# Substitutions in a helical minibinder against a Desulfovibrio redox-active protein

The binder covers a surface of this Desulfovibrio redox-active protein formed by a proline-rich loop, the helix that follows it, and charged and aromatic side chains from neighbouring helices. It is a 63-residue minibinder, with two helices joined by a short loop.

Target sequence: MDAHQETDRRIAEMVRACYWDRDINCARTTLYCMSRLFDLPLDPQLDRAAIGLNGAGRMGCQCGLLEGALLFLGIHASFLGKTEKEVCAVCGRYTAAFQKHFGGIDCRVLRPGGFQKSDPPHLCEGLTVEAVRLLHDFVAALR

Starting binder: SKKEYRKARRKFKKRLDKMYAPIRAREKKNSGRMTDEEFDEFKREEMERNLKAFKKHWKKRHQ

Predicted starting complex, target first:
């Protein structure tokens, strides 16, 4: 089993646990997974700050998978010593990669029909696994 | 009612199933790390959890 297969399995397991054992949203799940993958402990207040980043309070706007990624990149790139300008550039590059990969950045694009009253929590599990893998690969390539 | 539930579940399942088609396509194009059989199992397990959650959520909304 190569390193990618082990990482992919670990990501899927963490996403499943975040959604079905902890019952947290996509942005918080992204932060948790990346925190564990890169050994970067995150302040509990950051976790709380991400509660509303689920398509802008479930309005179907910017996806929490992207919002959580931008929060992580801001912290991680800063920790690596990048300037504010450099951090913003990294975030812009990731957003472009996300948009190229998924075809959009809003929940409406990524999940047809957006948020519906009939939707159970955690509908986006498969997308979350995919997005965390994308982010992991992006961050790993940064150094 | 049970009839309303079955119709709603069928519609939700079709929507959920449609969400996995682009995921499979991107997996093949970009990573290629899953075989078709592995992806089918991944999808099946996730859909099972989502359908179970749909039933629980529907019951709460119709209590």
């Amino acid at each position: 089993m190569d390193a990618h297969q082990e990482t992919d399995r670990r990501i899927a397991e963490m996403v499943r646990a975040c959604y079905w054992d902890r019952d947290i949203n996509c942005a918080r799940t992204t932060l948790y997974c990346m925190s564990r993958l890169f050994d970067l402990p995150l302040d509990p207040q950051l976790d709380r700050a991400a509660i509303g980043l689920n398509g802008a309070g479930r309005m179907g706007c910017q996806c929490g998978l992207l919002e959580g990624a931008l929060l992580f990149l801001g912290i991680h790139a800063s920790f690596l010593g990048k300037t504010e300008k450099e951090v913003c550039a990294v975030c812009g590059r990731y957003t472009a990669a996300f948009q190229k990969h998924f075809g959009g950045i809003d929940c409406r694009v990524l999940r047809p029909g957006g948020f519906q009253k009939s939707d159970p929590p955690h509908l986006c599990e498969g997308l979350t696994v995919e997005a965390v893998r994308l982010l992991h690969d992006f961050v790993a390539a940064l150094r | 009612s049970k009839k309303e539930y079955r119709k709603a579940r069928r519609k939700f399942k079709k929507r959920l199933d449609k969400m996995y088609a682009p995921i499979r396509a991107r997996e093949k194009k970009n990573s290629g790390r899953m075989t078709d059989e592995e992806f089918d199992e991944f999808k099946r397990e996730e859909m099972e959890r989502n359908l179970k959650a749909f039933k629980k959520h529907w019951k709460k909304r119709h209590q």

Every structure and outcome here is computed, and nothing has been measured. Each variant is built on the current lead, initially the starting binder, and compared with it.

## Phe12Ser + Ala53Phe

Binder Phe12, in the first helix, rests on target Pro120 and Leu123, while Ala53, in the second, meets target Trp20 and Pro120. If both substitutions are applied, predicted binding drops sharply.

No reliable binding geometry emerges. Serine may give up useful hydrophobic cover, or phenylalanine may crowd the space alanine occupied; the pair cannot distinguish these.

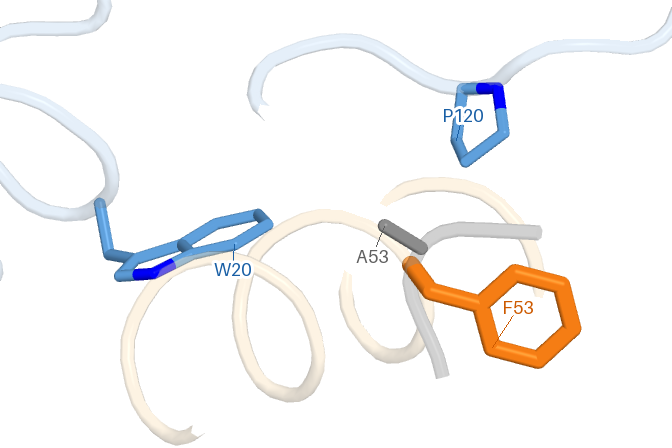
Ala53Phe overlaid on the earlier pose beside target Trp20 and Pro120, with the old side chain gray, the new one orange and target residues blue. Each close-up shows one of several predicted models, with close polar atoms joined by dashes; the discussion ignores those that don't recur across predictions.

## Arg15Trp + Met19Gln

Binder Arg15 forms a salt bridge with target Asp119 and hydrogen-bonds to Gln116 and the backbone of Pro112 and Gly114. Binder Met19 lies against target Pro112, Leu123 and Leu127. The binder bearing both substitutions is predicted to badly underperform the current lead.

Its placement is uncertain. Tryptophan cannot reproduce arginine's polar network, and glutamine brings an amide to a hydrophobic patch, so either could be responsible.

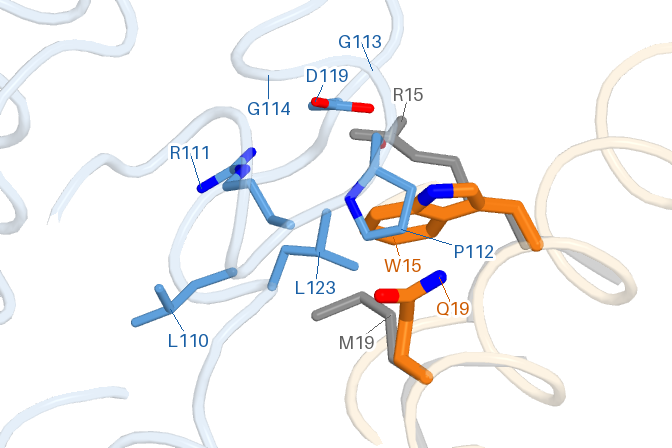
Arg15Trp + Met19Gln overlaid on the earlier pose, near target Pro112, Gly114, Asp119 and Leu123.

## Glu46Asp

Binder Glu46, in the second helix, hydrogen-bonds to the backbone of target Gly126 but presses against the like-charged Glu125. This variant's engagement with the target likely remains steady.

Aspartate loses the hydrogen bond and still sits against Glu125, so any repulsion presumably persists.

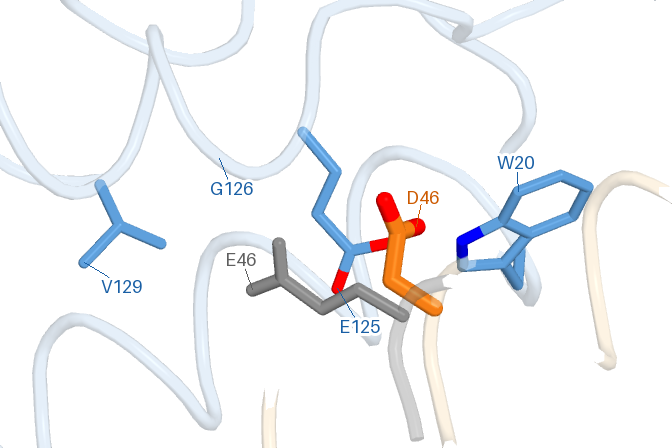
Glu46Asp with target Trp20, Glu125, Gly126 and Val129.

## Asn50Ala + Trp58Tyr

In the binder's second helix, Asn50 grazes target Trp20, Pro120 through Leu123, and Glu125, while Trp58 makes no persistent contact. Against the target, this form is predicted to perform better, and it becomes the current lead.

Ala50 only brushes target Pro120, Tyr58 stays clear, and binder Arg61 gains contact with target Ser118. Removing an amide with no good partner may help, though neither substitution is tested alone.

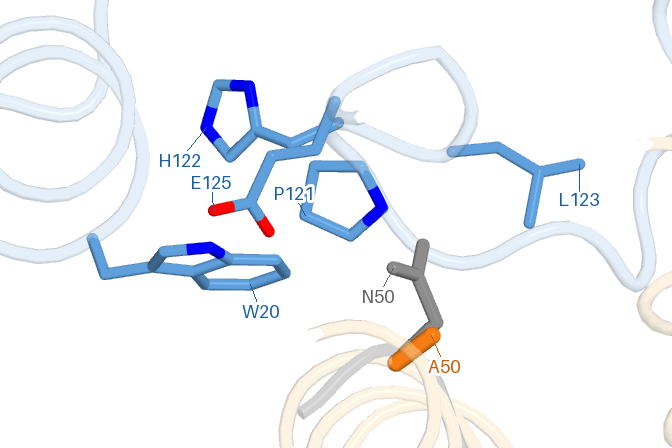
Asn50Ala with target Trp20, Pro121, His122, Leu123 and Glu125.

## Met19Tyr + Arg26Phe

In the binder's first helix, Met19 touches target Pro112 and Leu123, while Arg26 lies along target His101 and Phe102 and forms a salt bridge with Glu130. With both replaced, binding is expected to fall steeply.

The model finds no convincing placement. Phenylalanine cannot pair with the glutamate, and a rigid tyrosine may fit poorly where methionine could flex.

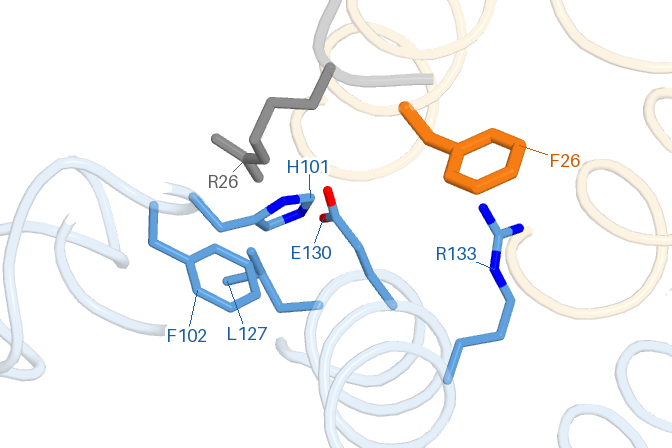
Arg26Phe overlaid on the earlier pose, near target His101, Phe102 and Glu130.

## Arg26Met + Phe54Ile

Binder Arg26 pairs with target Glu130, and Phe54, in the second helix, covers target Pro120. The binder bearing these substitutions falls far short of the current lead in the prediction.

Again the docking is unresolved. Methionine keeps much of arginine's reach without its charge, while isoleucine gives up a flat ring suited to proline. Both losses could matter.

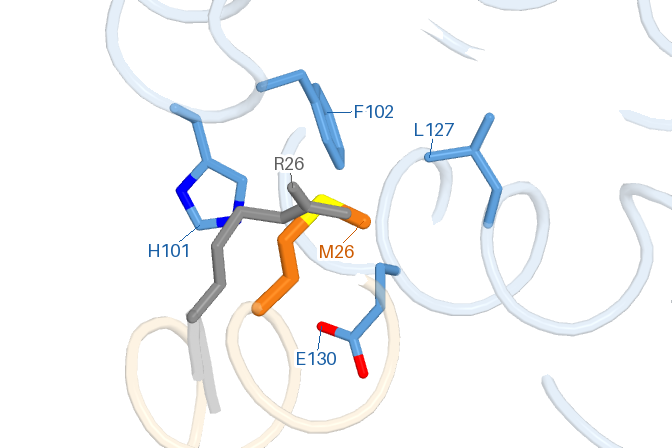
Arg26Met with target His101, Phe102, Leu127 and Glu130.

## Asn30Gln + Glu46Tyr

Binder Asn30 touches and hydrogen-bonds to target His101, while Glu46 sits by target Glu125 and Gly126. The variant's predicted engagement is essentially unchanged.

Gln30 keeps the hydrogen bond. Tyr46 contacts target Trp20, His122, Leu123 and Glu125 and hydrogen-bonds to the backbone of Pro121 and Leu123. However, binder Phe12, Arg15 and Ala53 each lose an interaction, so accommodating the ring may cost as much as it gains.

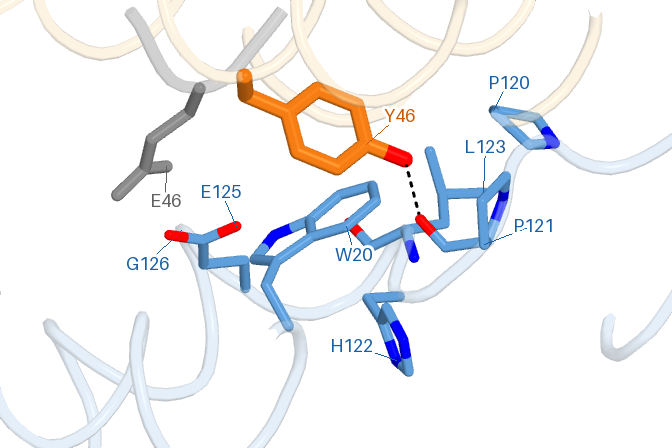
Glu46Tyr with target Trp20, Pro121, His122, Leu123 and Glu125.

## Arg26Tyr

Here binder Arg26, which spans target His101, Phe102 and Glu130, changes alone. Against the target, the tyrosine form is predicted to perform far worse than the current lead.

Tyr26 touches only His101. The salt bridge disappears, and binder Glu27 now lies near target Glu130, acid against acid. The simplest inference is that this site needs a long, positive side chain, which also fits both earlier replacements.

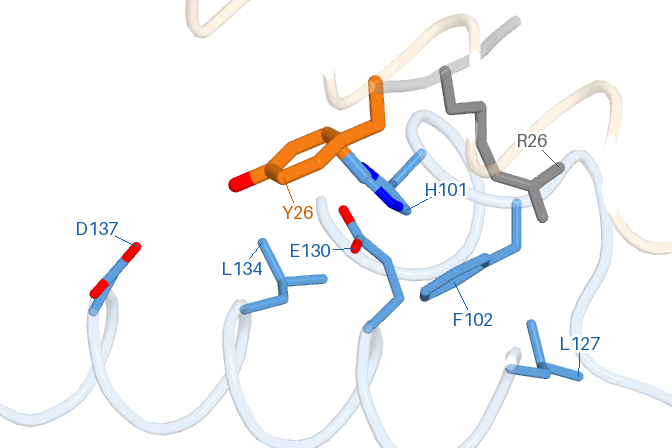
Arg26Tyr with target His101, Phe102, Leu127 and Glu130.

## Glu46Gly

Binder Glu46 still bonds to the backbone of target Gly126 while abutting Glu125. If it becomes glycine, predicted binding goes up, and this variant takes over as the current lead.

Gly46 scarcely reaches Glu125, and binder Met19 gains contact with target Cys124. Glycine probably relieves the repulsion that aspartate retained, without asking the interface to make room for a ring as tyrosine did.

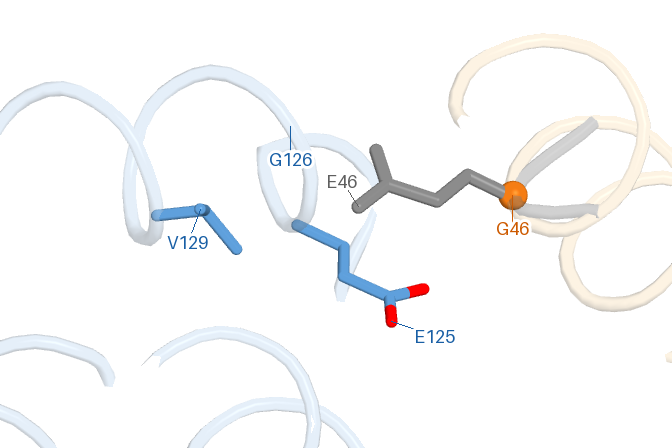
Glu46Gly with target Glu125, Gly126 and Val129.

## Arg26Trp + Arg61Glu

Binder Arg26 holds its salt bridge to target Glu130, while Arg61, near the binder's C-terminus, touches the like-charged target Lys117. The binder bearing both substitutions is predicted to trail the current lead by a wide margin.

Trp26 touches and hydrogen-bonds to His101 but leaves Glu130 near binder Glu27. Glu61 forms no lasting contact, despite complementing the lysine's charge. The resemblance to Arg26Tyr points to the lost salt bridge, although Glu61 may contribute.

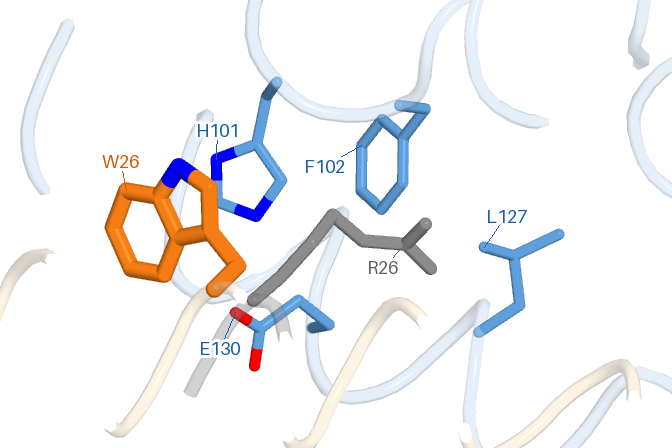
Arg26Trp with target His101, Phe102, Leu127 and Glu130.

## Arg49Gln

Binder Arg49, in the second helix, runs along target Arg16 and Trp20 and pairs with Glu125. The glutamine variant's engagement likely weakens.

Gln49 retains only Trp20. A new salt bridge between binder Glu45 and target Arg16 apparently does not make up for the one lost with Glu125.

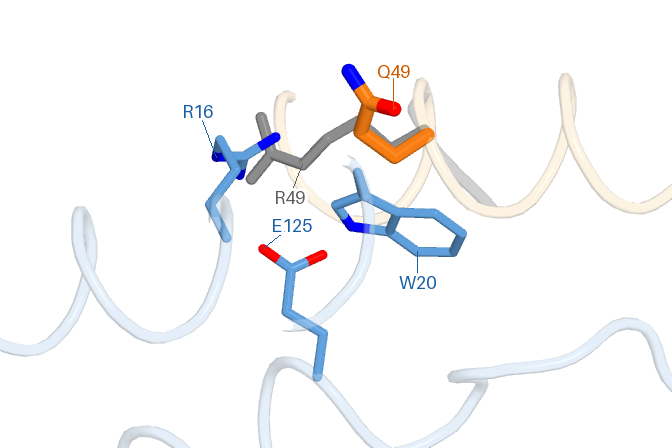
Arg49Gln with target Arg16, Trp20 and Glu125.

## Glu4Ala + Lys59Glu

Binder Glu4 and Lys59 lie near opposite ends of the chain, and neither holds onto the target. This form is predicted to perform on a par with the current lead.

The replacements also stay out of the interface, which probably explains why the charge changes matter so little.

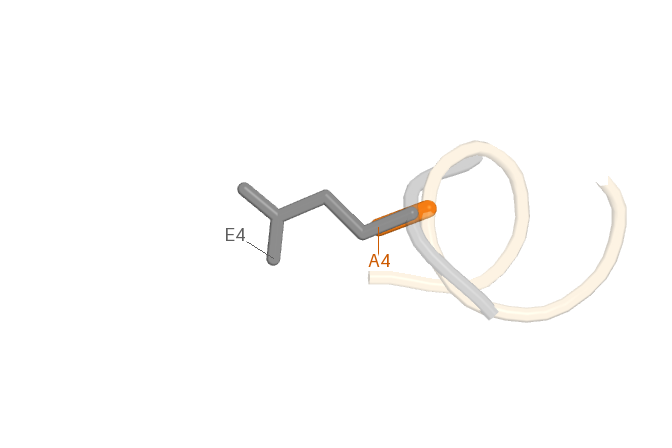
Glu4Ala, with no target residue close enough to draw.

## Lys29Arg

Binder Lys29, late in the first helix, has no consistent target partner. If arginine replaces it, modelled binding stays flat.

Arginine keeps the charge and likewise finds no partner, so the lysine stays.

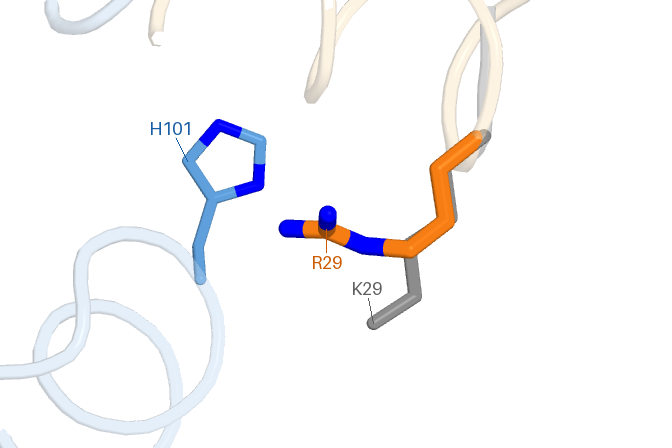
Lys29Arg with target His101.

## Arg33Lys + Ala53Ile

From the binder's loop, Arg33 touches target His4 and bridges Asp8 and Asp137, close to Arg133. Binder Ala53 meets target Trp20 and Pro120. The binder bearing this pair is expected to greatly underperform the current lead.

Lys33 trades both aspartates for target Asp2, and binder Glu27 and Ser31 lose their bonds to target Arg133. Ile53 adds contact with target Pro121. Lysine may be unable to span two acids as arginine does, or the bulkier isoleucine may shift the helix.

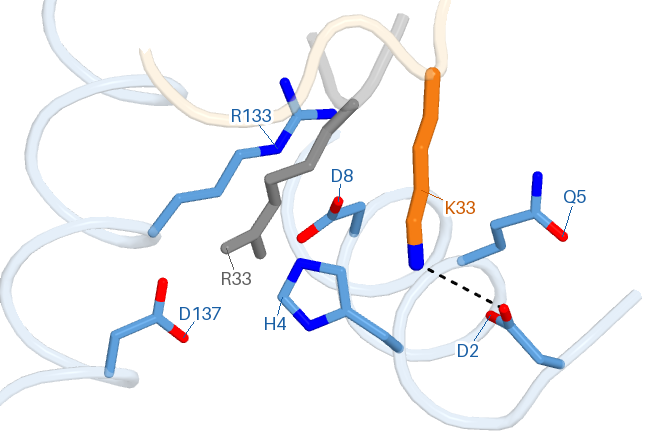
Arg33Lys with target Asp2, His4, Asp8, Arg133 and Asp137.

## Tyr20Gln + Met34Ile

Binder Tyr20, in the first helix, lies over target Gly126, while Met34, in the loop, skims target Arg133. This variant's engagement likely fades severely.

Gln20 loses touch with the target, Ile34 only grazes target Asp8, and binder Ile23 slips off target Leu127. Glycine leaves flat backbone exposed for a ring to cover, so losing tyrosine is a plausible cause, though a branched residue could also distort the loop.

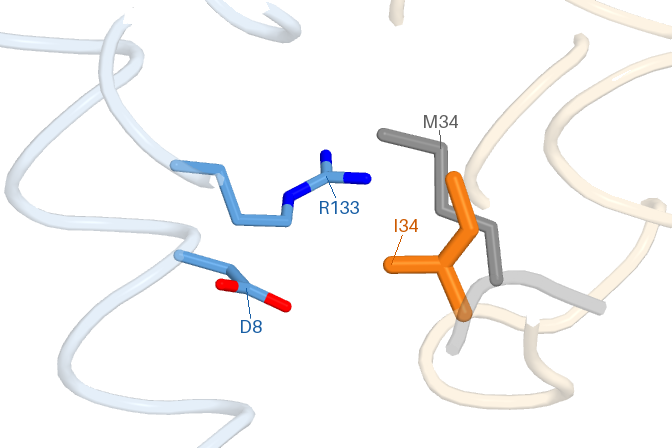
Met34Ile with target Asp8 and Arg133.

## Pro22Gly + Ala50Thr

Binder Pro22 sits within the first helix without a stable target contact, and Ala50 lightly touches target Trp20 and Pro120. Against the target, this form is predicted to do better, and it becomes the current lead.

Thr50 settles against target Leu123. Gly22 makes no contact, but its helix readjusts: binder Lys18 reaches target Pro112, Met19 trades target Leu123 and Cys124 for Leu127, and Ile23 meets target Glu130. Threonine may fill space that alanine left, without asparagine's amide, and removing proline may relax the helix. Their contributions cannot be separated.

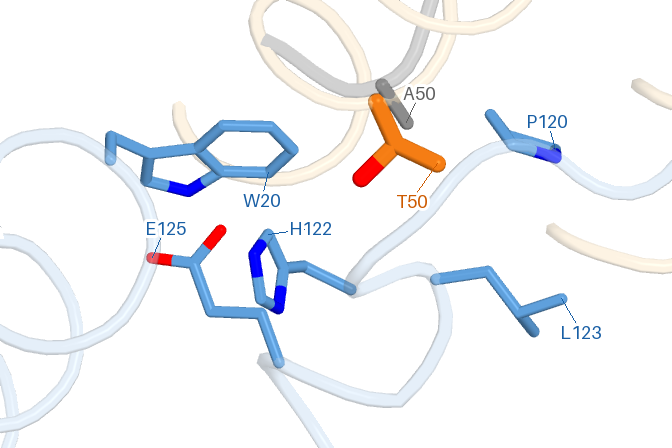
Ala50Thr with target Trp20, Pro120, His122, Leu123 and Glu125.

## What this target wants from a binder

The best design overall carries Pro22Gly + Glu46Gly + Asn50Thr + Trp58Tyr. It is predicted to bind far better than the starting binder, with a confidently modelled interface.

Final binder: SKKEYRKARRKFKKRLDKMYAGIRAREKKNSGRMTDEEFDEFKREGMERTLKAFKKHYKKRHQ

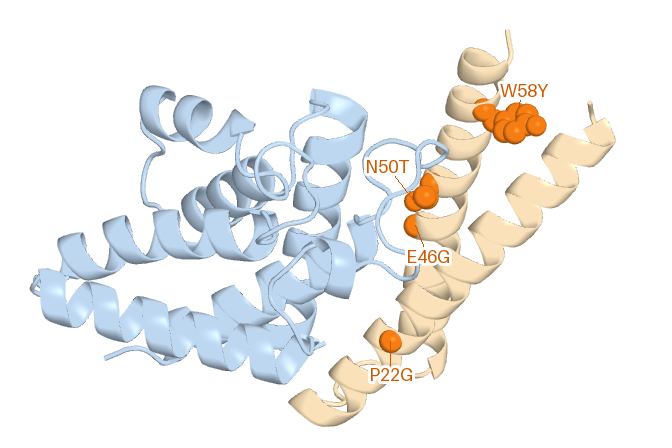
The final complex, with the target pale blue, the binder pale orange and side chains that differ from the start as orange spheres.

The predictions favor arginines facing the target's acids. The evidence is clearest for binder Arg26 with target Glu130 and binder Arg49 with target Glu125, both changed in isolation. Binder Arg15 at target Asp119 and Arg33 between target Asp8 and Asp137 also look worth keeping, though they were changed only in pairs.

Between these anchors, the models favor hydrophobic cover, again judging from paired substitutions: binder Phe12 and Phe54 on target Pro120, binder Met19 on target Pro112 and Leu127, and binder Tyr20 over target Gly126. Small side chains appear to suit the second helix where it passes target Trp20, Leu123 and Glu125, with glycine at binder position 46, threonine at 50 and alanine at 53.

The predictions argue against an acid beside target Glu125, uncharged replacements for binder Arg26 or Arg49 and, more tentatively, bulk at binder position 53. Extra contacts alone do not assure better predicted binding, and the changes tried at binder positions 4, 29 and 59 make little difference.